A glycine at the start of a helix, its backbone uncovered by any side chain, marks this site on TusD, a subunit of the TusBCD sulfur relay complex. The binder is an 88-residue miniprotein. All structures and binding effects here are computed, not measured.

Target: MKFNLLINPIHSWQDSNDHALILVQSMINHGHQINAVFFYGESSQIAAKPDFQISWKKLIQQQTFDLLICRTMIEYHEIKPQLEPEFKIVGMGHLTLAMEQSDRTVELV

Starting binder: MRVSKDEVVIDFVDEYLGKIHTLIVMVSPDDPKLIRIIALDSKGEVDVEKDYDKKSAIKYLRAFQKLAPLLDPEYVKEAIKFVEEKLN

That glycine is the target's Gly93, and its helix runs from Met92 to Gln101. A second stretch of target helix supplies Arg71, Thr72, Met73, Glu75 and Tyr76. Each candidate is made from, and compared with, the best design so far, called the template.

## Valine 48

Does the binder attach better after V48T? Yes, it is predicted to. On the binder's fourth strand, Val48 lies against the target's Gly93, His94 and Leu97. Threonine, similar in size but more polar, keeps the first two, while binder Tyr52 picks up Leu97. Other contacts disappear, so the gain has no clear explanation. V48T enters the template.

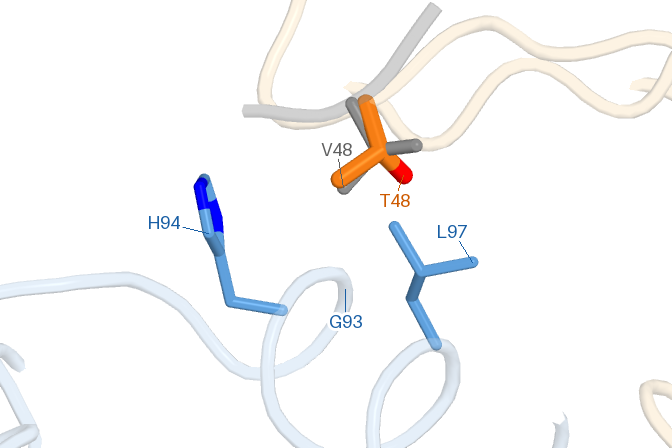
V48T beside target Gly93, His94 and Leu97, with the old side chain gray, the new one orange and target residues blue. These views use one predicted model apiece and draw its polar contacts as dashes; the text follows the consensus of the predictions, so the two can differ.

## Tyrosine 16

Is Y16L a gain, a loss or neutral for binding? A predicted loss. The binder's loop residue Tyr16 covers target Thr72, Met73 and Tyr76. Leucine no longer reaches Tyr76, suggesting that this patch suits a broad aromatic ring.

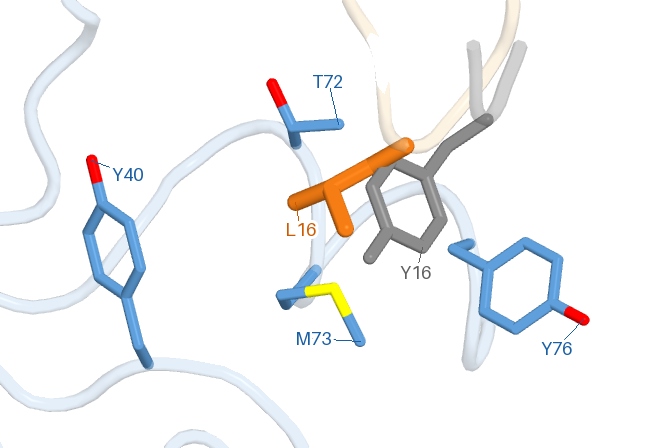
Y16L with target Tyr40, Thr72, Met73 and Tyr76.

## Threonine 48

Will T48A bind worse? No, it is expected to bind better. Alanine gives up target His94 and touches only Gly93. Next door, binder Asp47 loses a hydrogen bond to His94 but gains one to the Met92 backbone, plus a salt bridge with target Arg71. The smaller neighbor probably lets the aspartate settle in. Ala48 is carried forward.

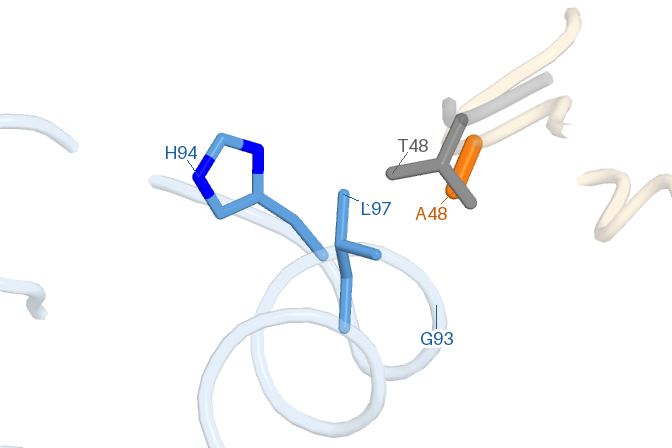
T48A with target Gly93, His94 and Leu97.

## Positions 48 and 64

Does A48T+F64L strengthen binding? No, predicted binding is far weaker. Threonine regains target His94, while binder Asp47 loses its Arg71 salt bridge and its bonds to the Gly91 and Met92 backbone. On the binder's first helix, leucine only grazes target Met92 and Thr96, where phenylalanine sat snugly. Either swap could contribute.

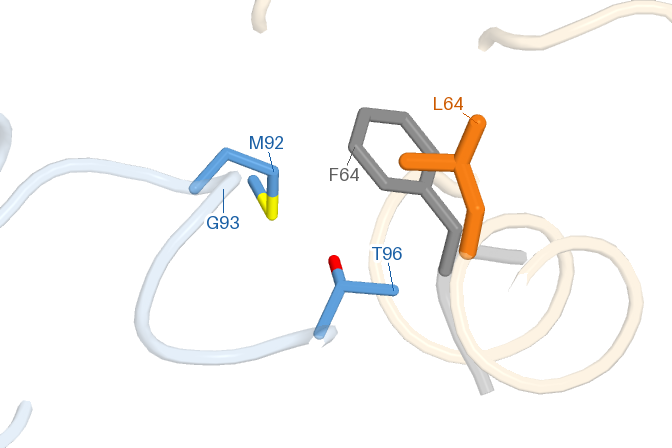
F64L with target Met92, Gly93 and Thr96.

## Alanine 68

Does A68N help the binder attach? No, it attaches less well in the model. The binder's loop alanine brushes target Met92, whereas asparagine finds no lasting partner. Binder Phe12 also loses Met92, and Asp47 trades its bond to that residue's backbone for bonds to His94. A polar amide may unsettle this greasy corner.

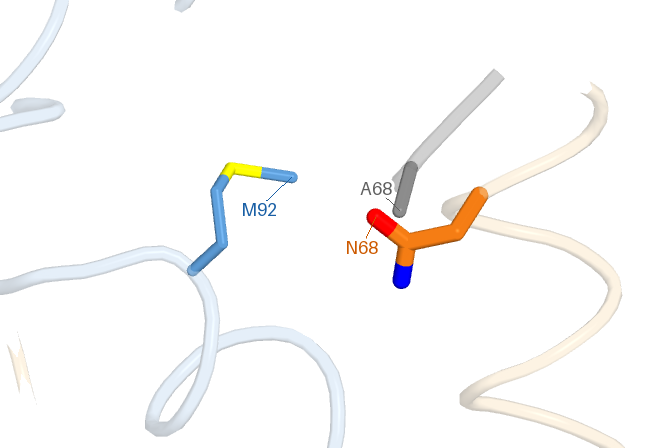
A68N with target Met92.

## Positions 16 and 47

How should Y16M+D47W be classed? As a large predicted loss, with no reliable bound arrangement. Methionine removes the binder's ring from target Thr72, Met73 and Tyr76. Tryptophan removes the carboxylate that pairs with Arg71 and bonds to the backbone from Gly91 to His94. Their shares of the damage cannot be separated.

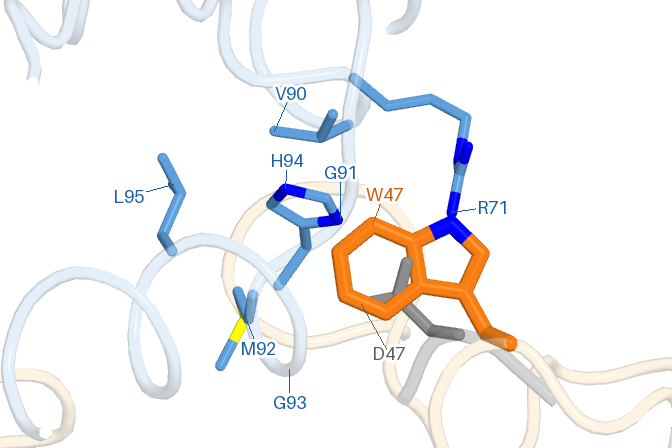
D47W laid onto the earlier design's pose, with target Arg71 and Val90 through Leu95.

## Phenylalanine 64

Will F64L alone bind worse? No, about equally, by prediction. Leucine keeps target Met92 and lets go of Thr96, so a smaller hydrophobic side chain seems adequate. This points to A48T, alone or in combination, as the trouble in the earlier pair. The template keeps Phe64.

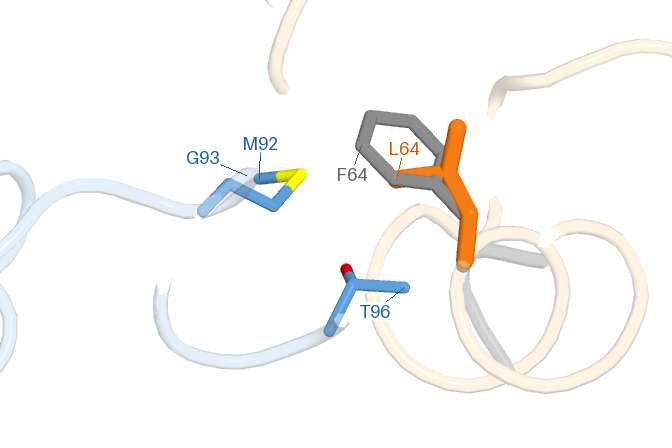
F64L with target Met92, Gly93 and Thr96.

## Positions 50 and 60

Does K50M+Y60D strengthen binding? No, computed binding falls sharply, and the binder cannot be placed with confidence. Its Lys50, on the fourth strand, has only glancing contacts. Its helical Tyr60, however, bonds to the target's Gly93 backbone and lies across Thr96, Leu97 and Glu100. Aspartate would remove that cover and put a negative charge near Glu100, a plausible cause, though K50M may contribute.

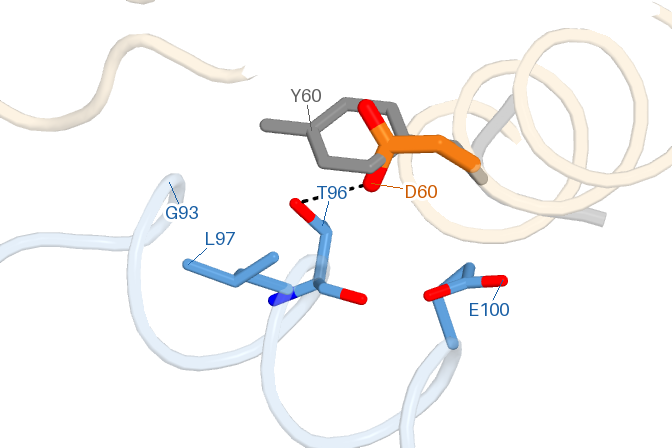
Y60D with target Gly93, Thr96, Leu97 and Glu100.

## Tyrosine 60

Does the binder attach better with Y60N? No, the prediction is worse. Asparagine hydrogen-bonds to target Thr96 and still touches Glu100, but loses Leu97 and the Gly93 backbone bond. New polar contacts apparently cannot replace the tyrosine's reach and surface.

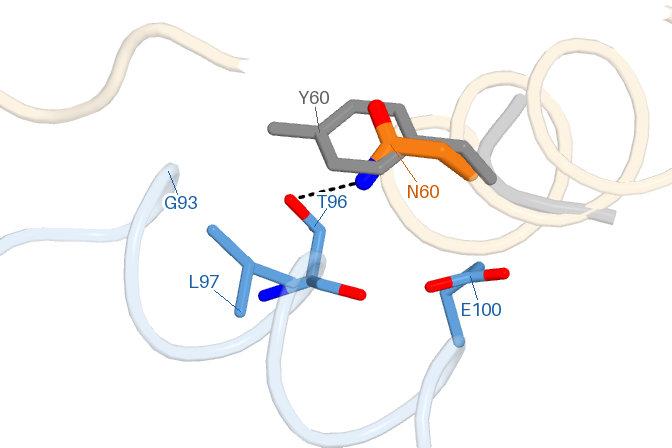
Y60N with target Gly93, Thr96, Leu97 and Glu100.

## Histidine 21

Is H21W a gain, a loss or neutral? Neutral, as modelled. On the binder's second strand, histidine skims target Thr72, while the larger tryptophan rests on Gly91 and Met92. Target Gly93 gains binder Phe64 but loses its packing with Asp47, so the changes may cancel. The swap is not adopted here.

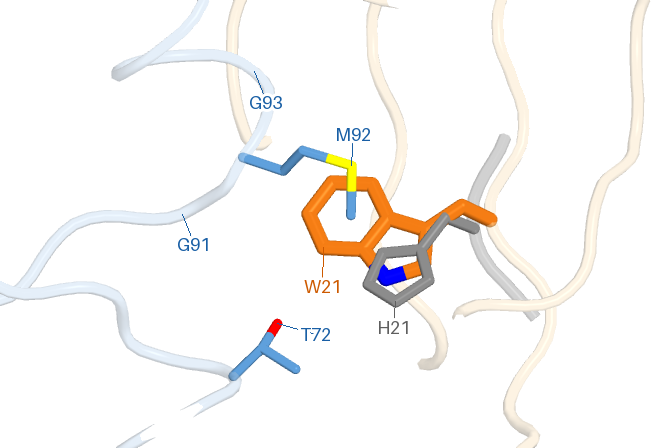
H21W with target Thr72, Gly91, Met92 and Gly93.

## Aspartate 47

Will D47Y bind worse? Yes, far worse by prediction, with no dependable docking. The first turn of a helix exposes backbone NH groups, which suit a small carboxylate like the binder's Asp47. Tyrosine is probably too bulky for the pocket at target Gly91 to His94, and it has no charge to offer Arg71.

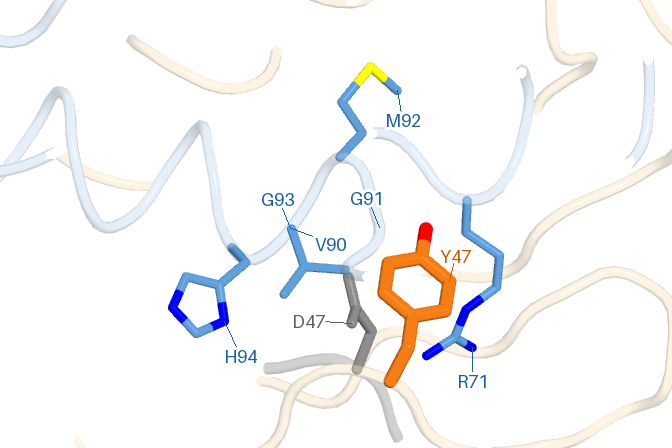
D47Y with target Arg71 and Val90 through His94.

## Aspartate 14

Does D14G strengthen binding? No, it is predicted to weaken it greatly, leaving the binder's placement uncertain. Asp14 hardly meets target Thr72, so contacts do not explain this. Flexible glycine may loosen the binder's first strand just before the loop carrying Tyr16 and Leu17.

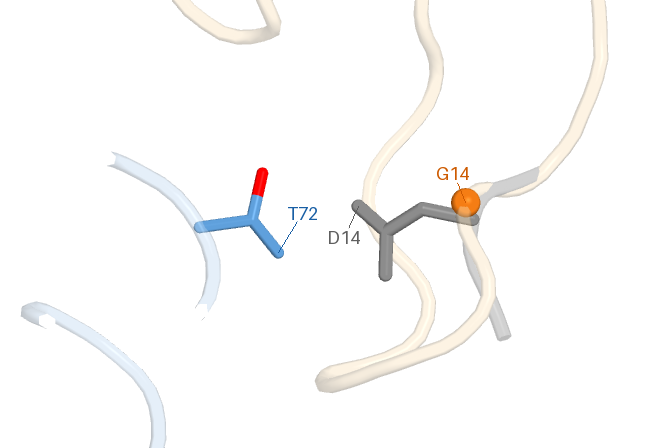
D14G with target Thr72.

## Positions 21 and 66

Does the binder attach better after H21W+K66Y? Yes, in the model it does. Trp21 rests on target Met92. On the binder's first helix, Lys66 only grazes target Met99, whereas tyrosine lies against it and hydrogen-bonds to Glu107. Since H21W alone is neutral, Tyr66 is the likelier source of the gain, though it may need its partner. Both enter the template.

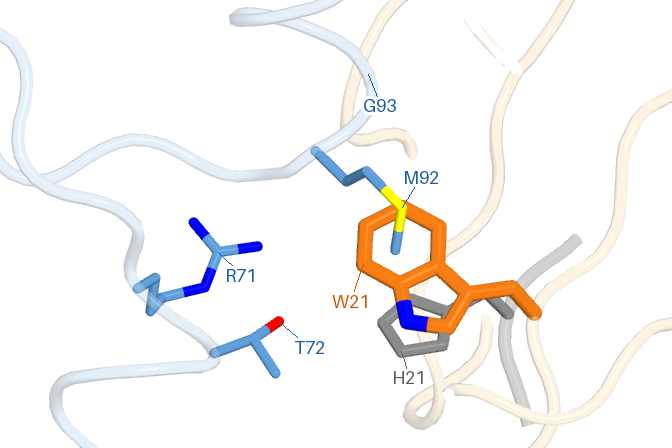
H21W with target Arg71, Thr72, Met92 and Gly93.

## Positions 34 and 64

How does L34K+F64L rate for binding? As a predicted loss. Binder loop position 34 has no stable target contact with either side chain. Leu64 keeps target Met92 and Thr96 but loses Gly93, and binder Leu67 slips off Met92. F64L is neutral in the earlier template, so the cost may come from Lys34 affecting the fold, or from Leu64 in its new surroundings.

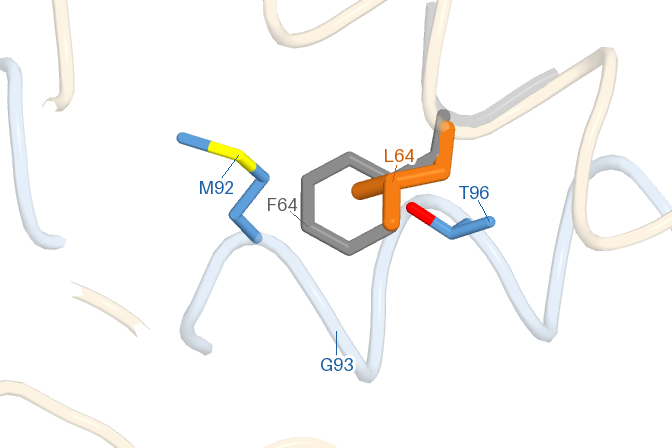
F64L with target Met92, Gly93 and Thr96.

## Positions 16 and 52

Will Y16W+Y52F bind worse? No, better binding is predicted. Trp16 keeps target Thr72, Met73 and Tyr76 and hydrogen-bonds to Tyr40, which the tyrosine only leaned on. Phe52, on the binder's fourth strand, retains target Leu97 and Glu100. Binder Lys50 gains a salt bridge to Glu100 as Lys19 loses one to Glu75. Neither swap can be credited alone, and both are kept.

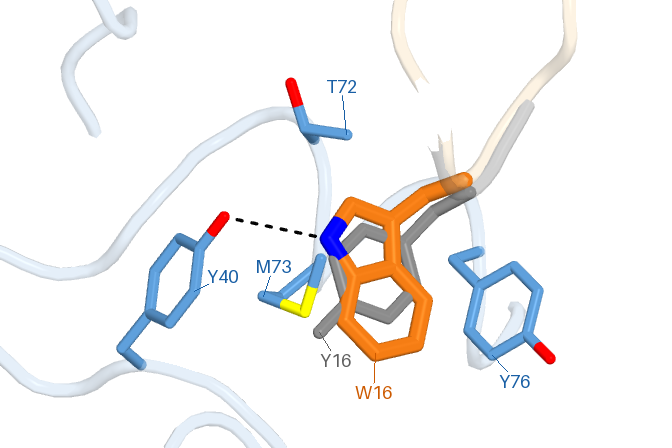
Y16W with target Tyr40, Thr72, Met73 and Tyr76.

## Positions 12 and 39

Does F12A+A39R strengthen binding? No, computed binding is much weaker, and no convincing complex emerges. Phe12, on the binder's first strand, has no persistent target contact in this template but may support the fold. Ala39, on the third strand, sits just off target Gly93, where a long, charged arginine may not fit. Either could be responsible.

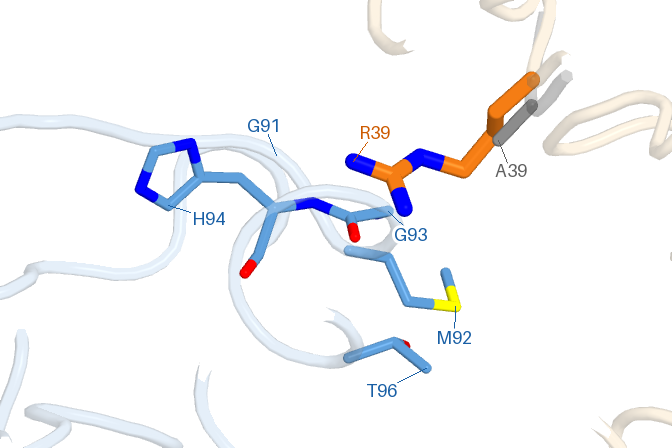
A39R laid onto the earlier design's pose, with target Gly91 through His94 and Thr96.

## Alanine 63

Does A63V improve attachment? No, the predicted attachment is far poorer. Valine keeps target Met99 and adds Thr96, and several contacts return elsewhere, although binder Lys50 loses its Glu100 salt bridge. Contacts alone do not account for so large a drop. A branched side chain may crowd the two helices, and valine favors helical structure less than alanine does.

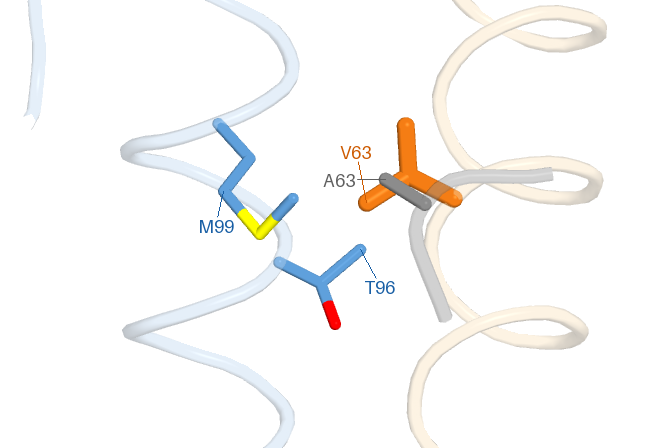
A63V with target Thr96 and Met99.

## Positions 47 and 59

Is D47Q+K59E a gain, a loss or neutral? A large predicted loss, without a trustworthy binding position. Glutamine lacks the charge that pairs the binder's Asp47 with target Arg71. Binder Lys59 bonds to the backbone of target Glu100 and Ser102 at the helix's far end, where glutamate could not donate those bonds and might be repelled. Both swaps plausibly hurt.

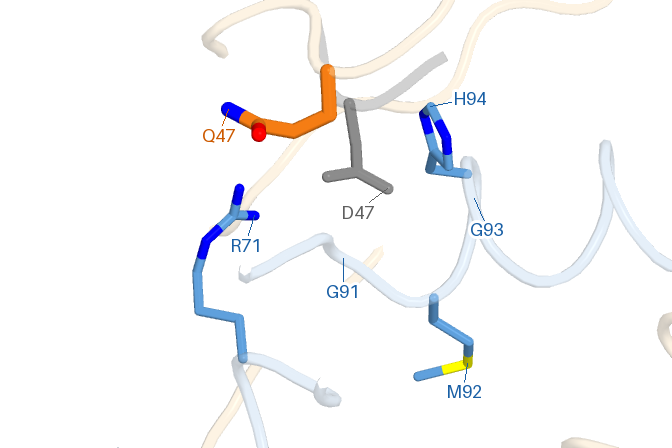
D47Q laid onto the earlier design's pose, with target Arg71 and Gly91 through His94.

## What the target wants

The best design carries Y16W+H21W+V48A+Y52F+K66Y. It is predicted to bind far better than the start, with a confidently modelled interface.

Final binder: MRVSKDEVVIDFVDEWLGKIWTLIVMVSPDDPKLIRIIALDSKGEVDAEKDFDKKSAIKYLRAFQYLAPLLDPEYVKEAIKFVEEKLN

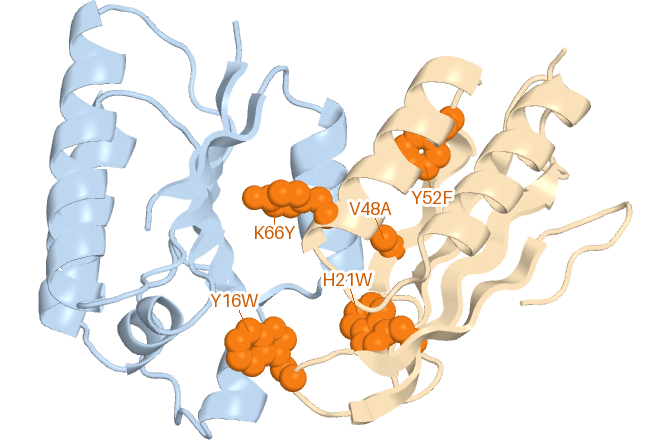
The final complex, with the target pale blue, the binder pale orange and side chains that differ from the start as orange spheres.

The predictions favor a binder that holds both ends of the target's Met92 to Gln101 helix. Asp47 meets the exposed backbone and Arg71 at its start, helped by a small Ala48. Lys59 meets the far end, though it is never swapped alone. Between them, the binder's Tyr60 spans Gly93 to Glu100, Phe52 covers Leu97, and Phe64 and Leu67 supply hydrophobic cover for Met92 and Thr96.

At the edges, the models favor a large aromatic at binder position 16 over the target's Thr72, Met73 and Tyr76, and Tyr66, paired with Trp21, reaching Met99 and Glu107. They disfavor replacing Asp47, enlarging Ala48 or Ala63, putting short polar side chains at 60 or asparagine at 68, and introducing glycine at 14.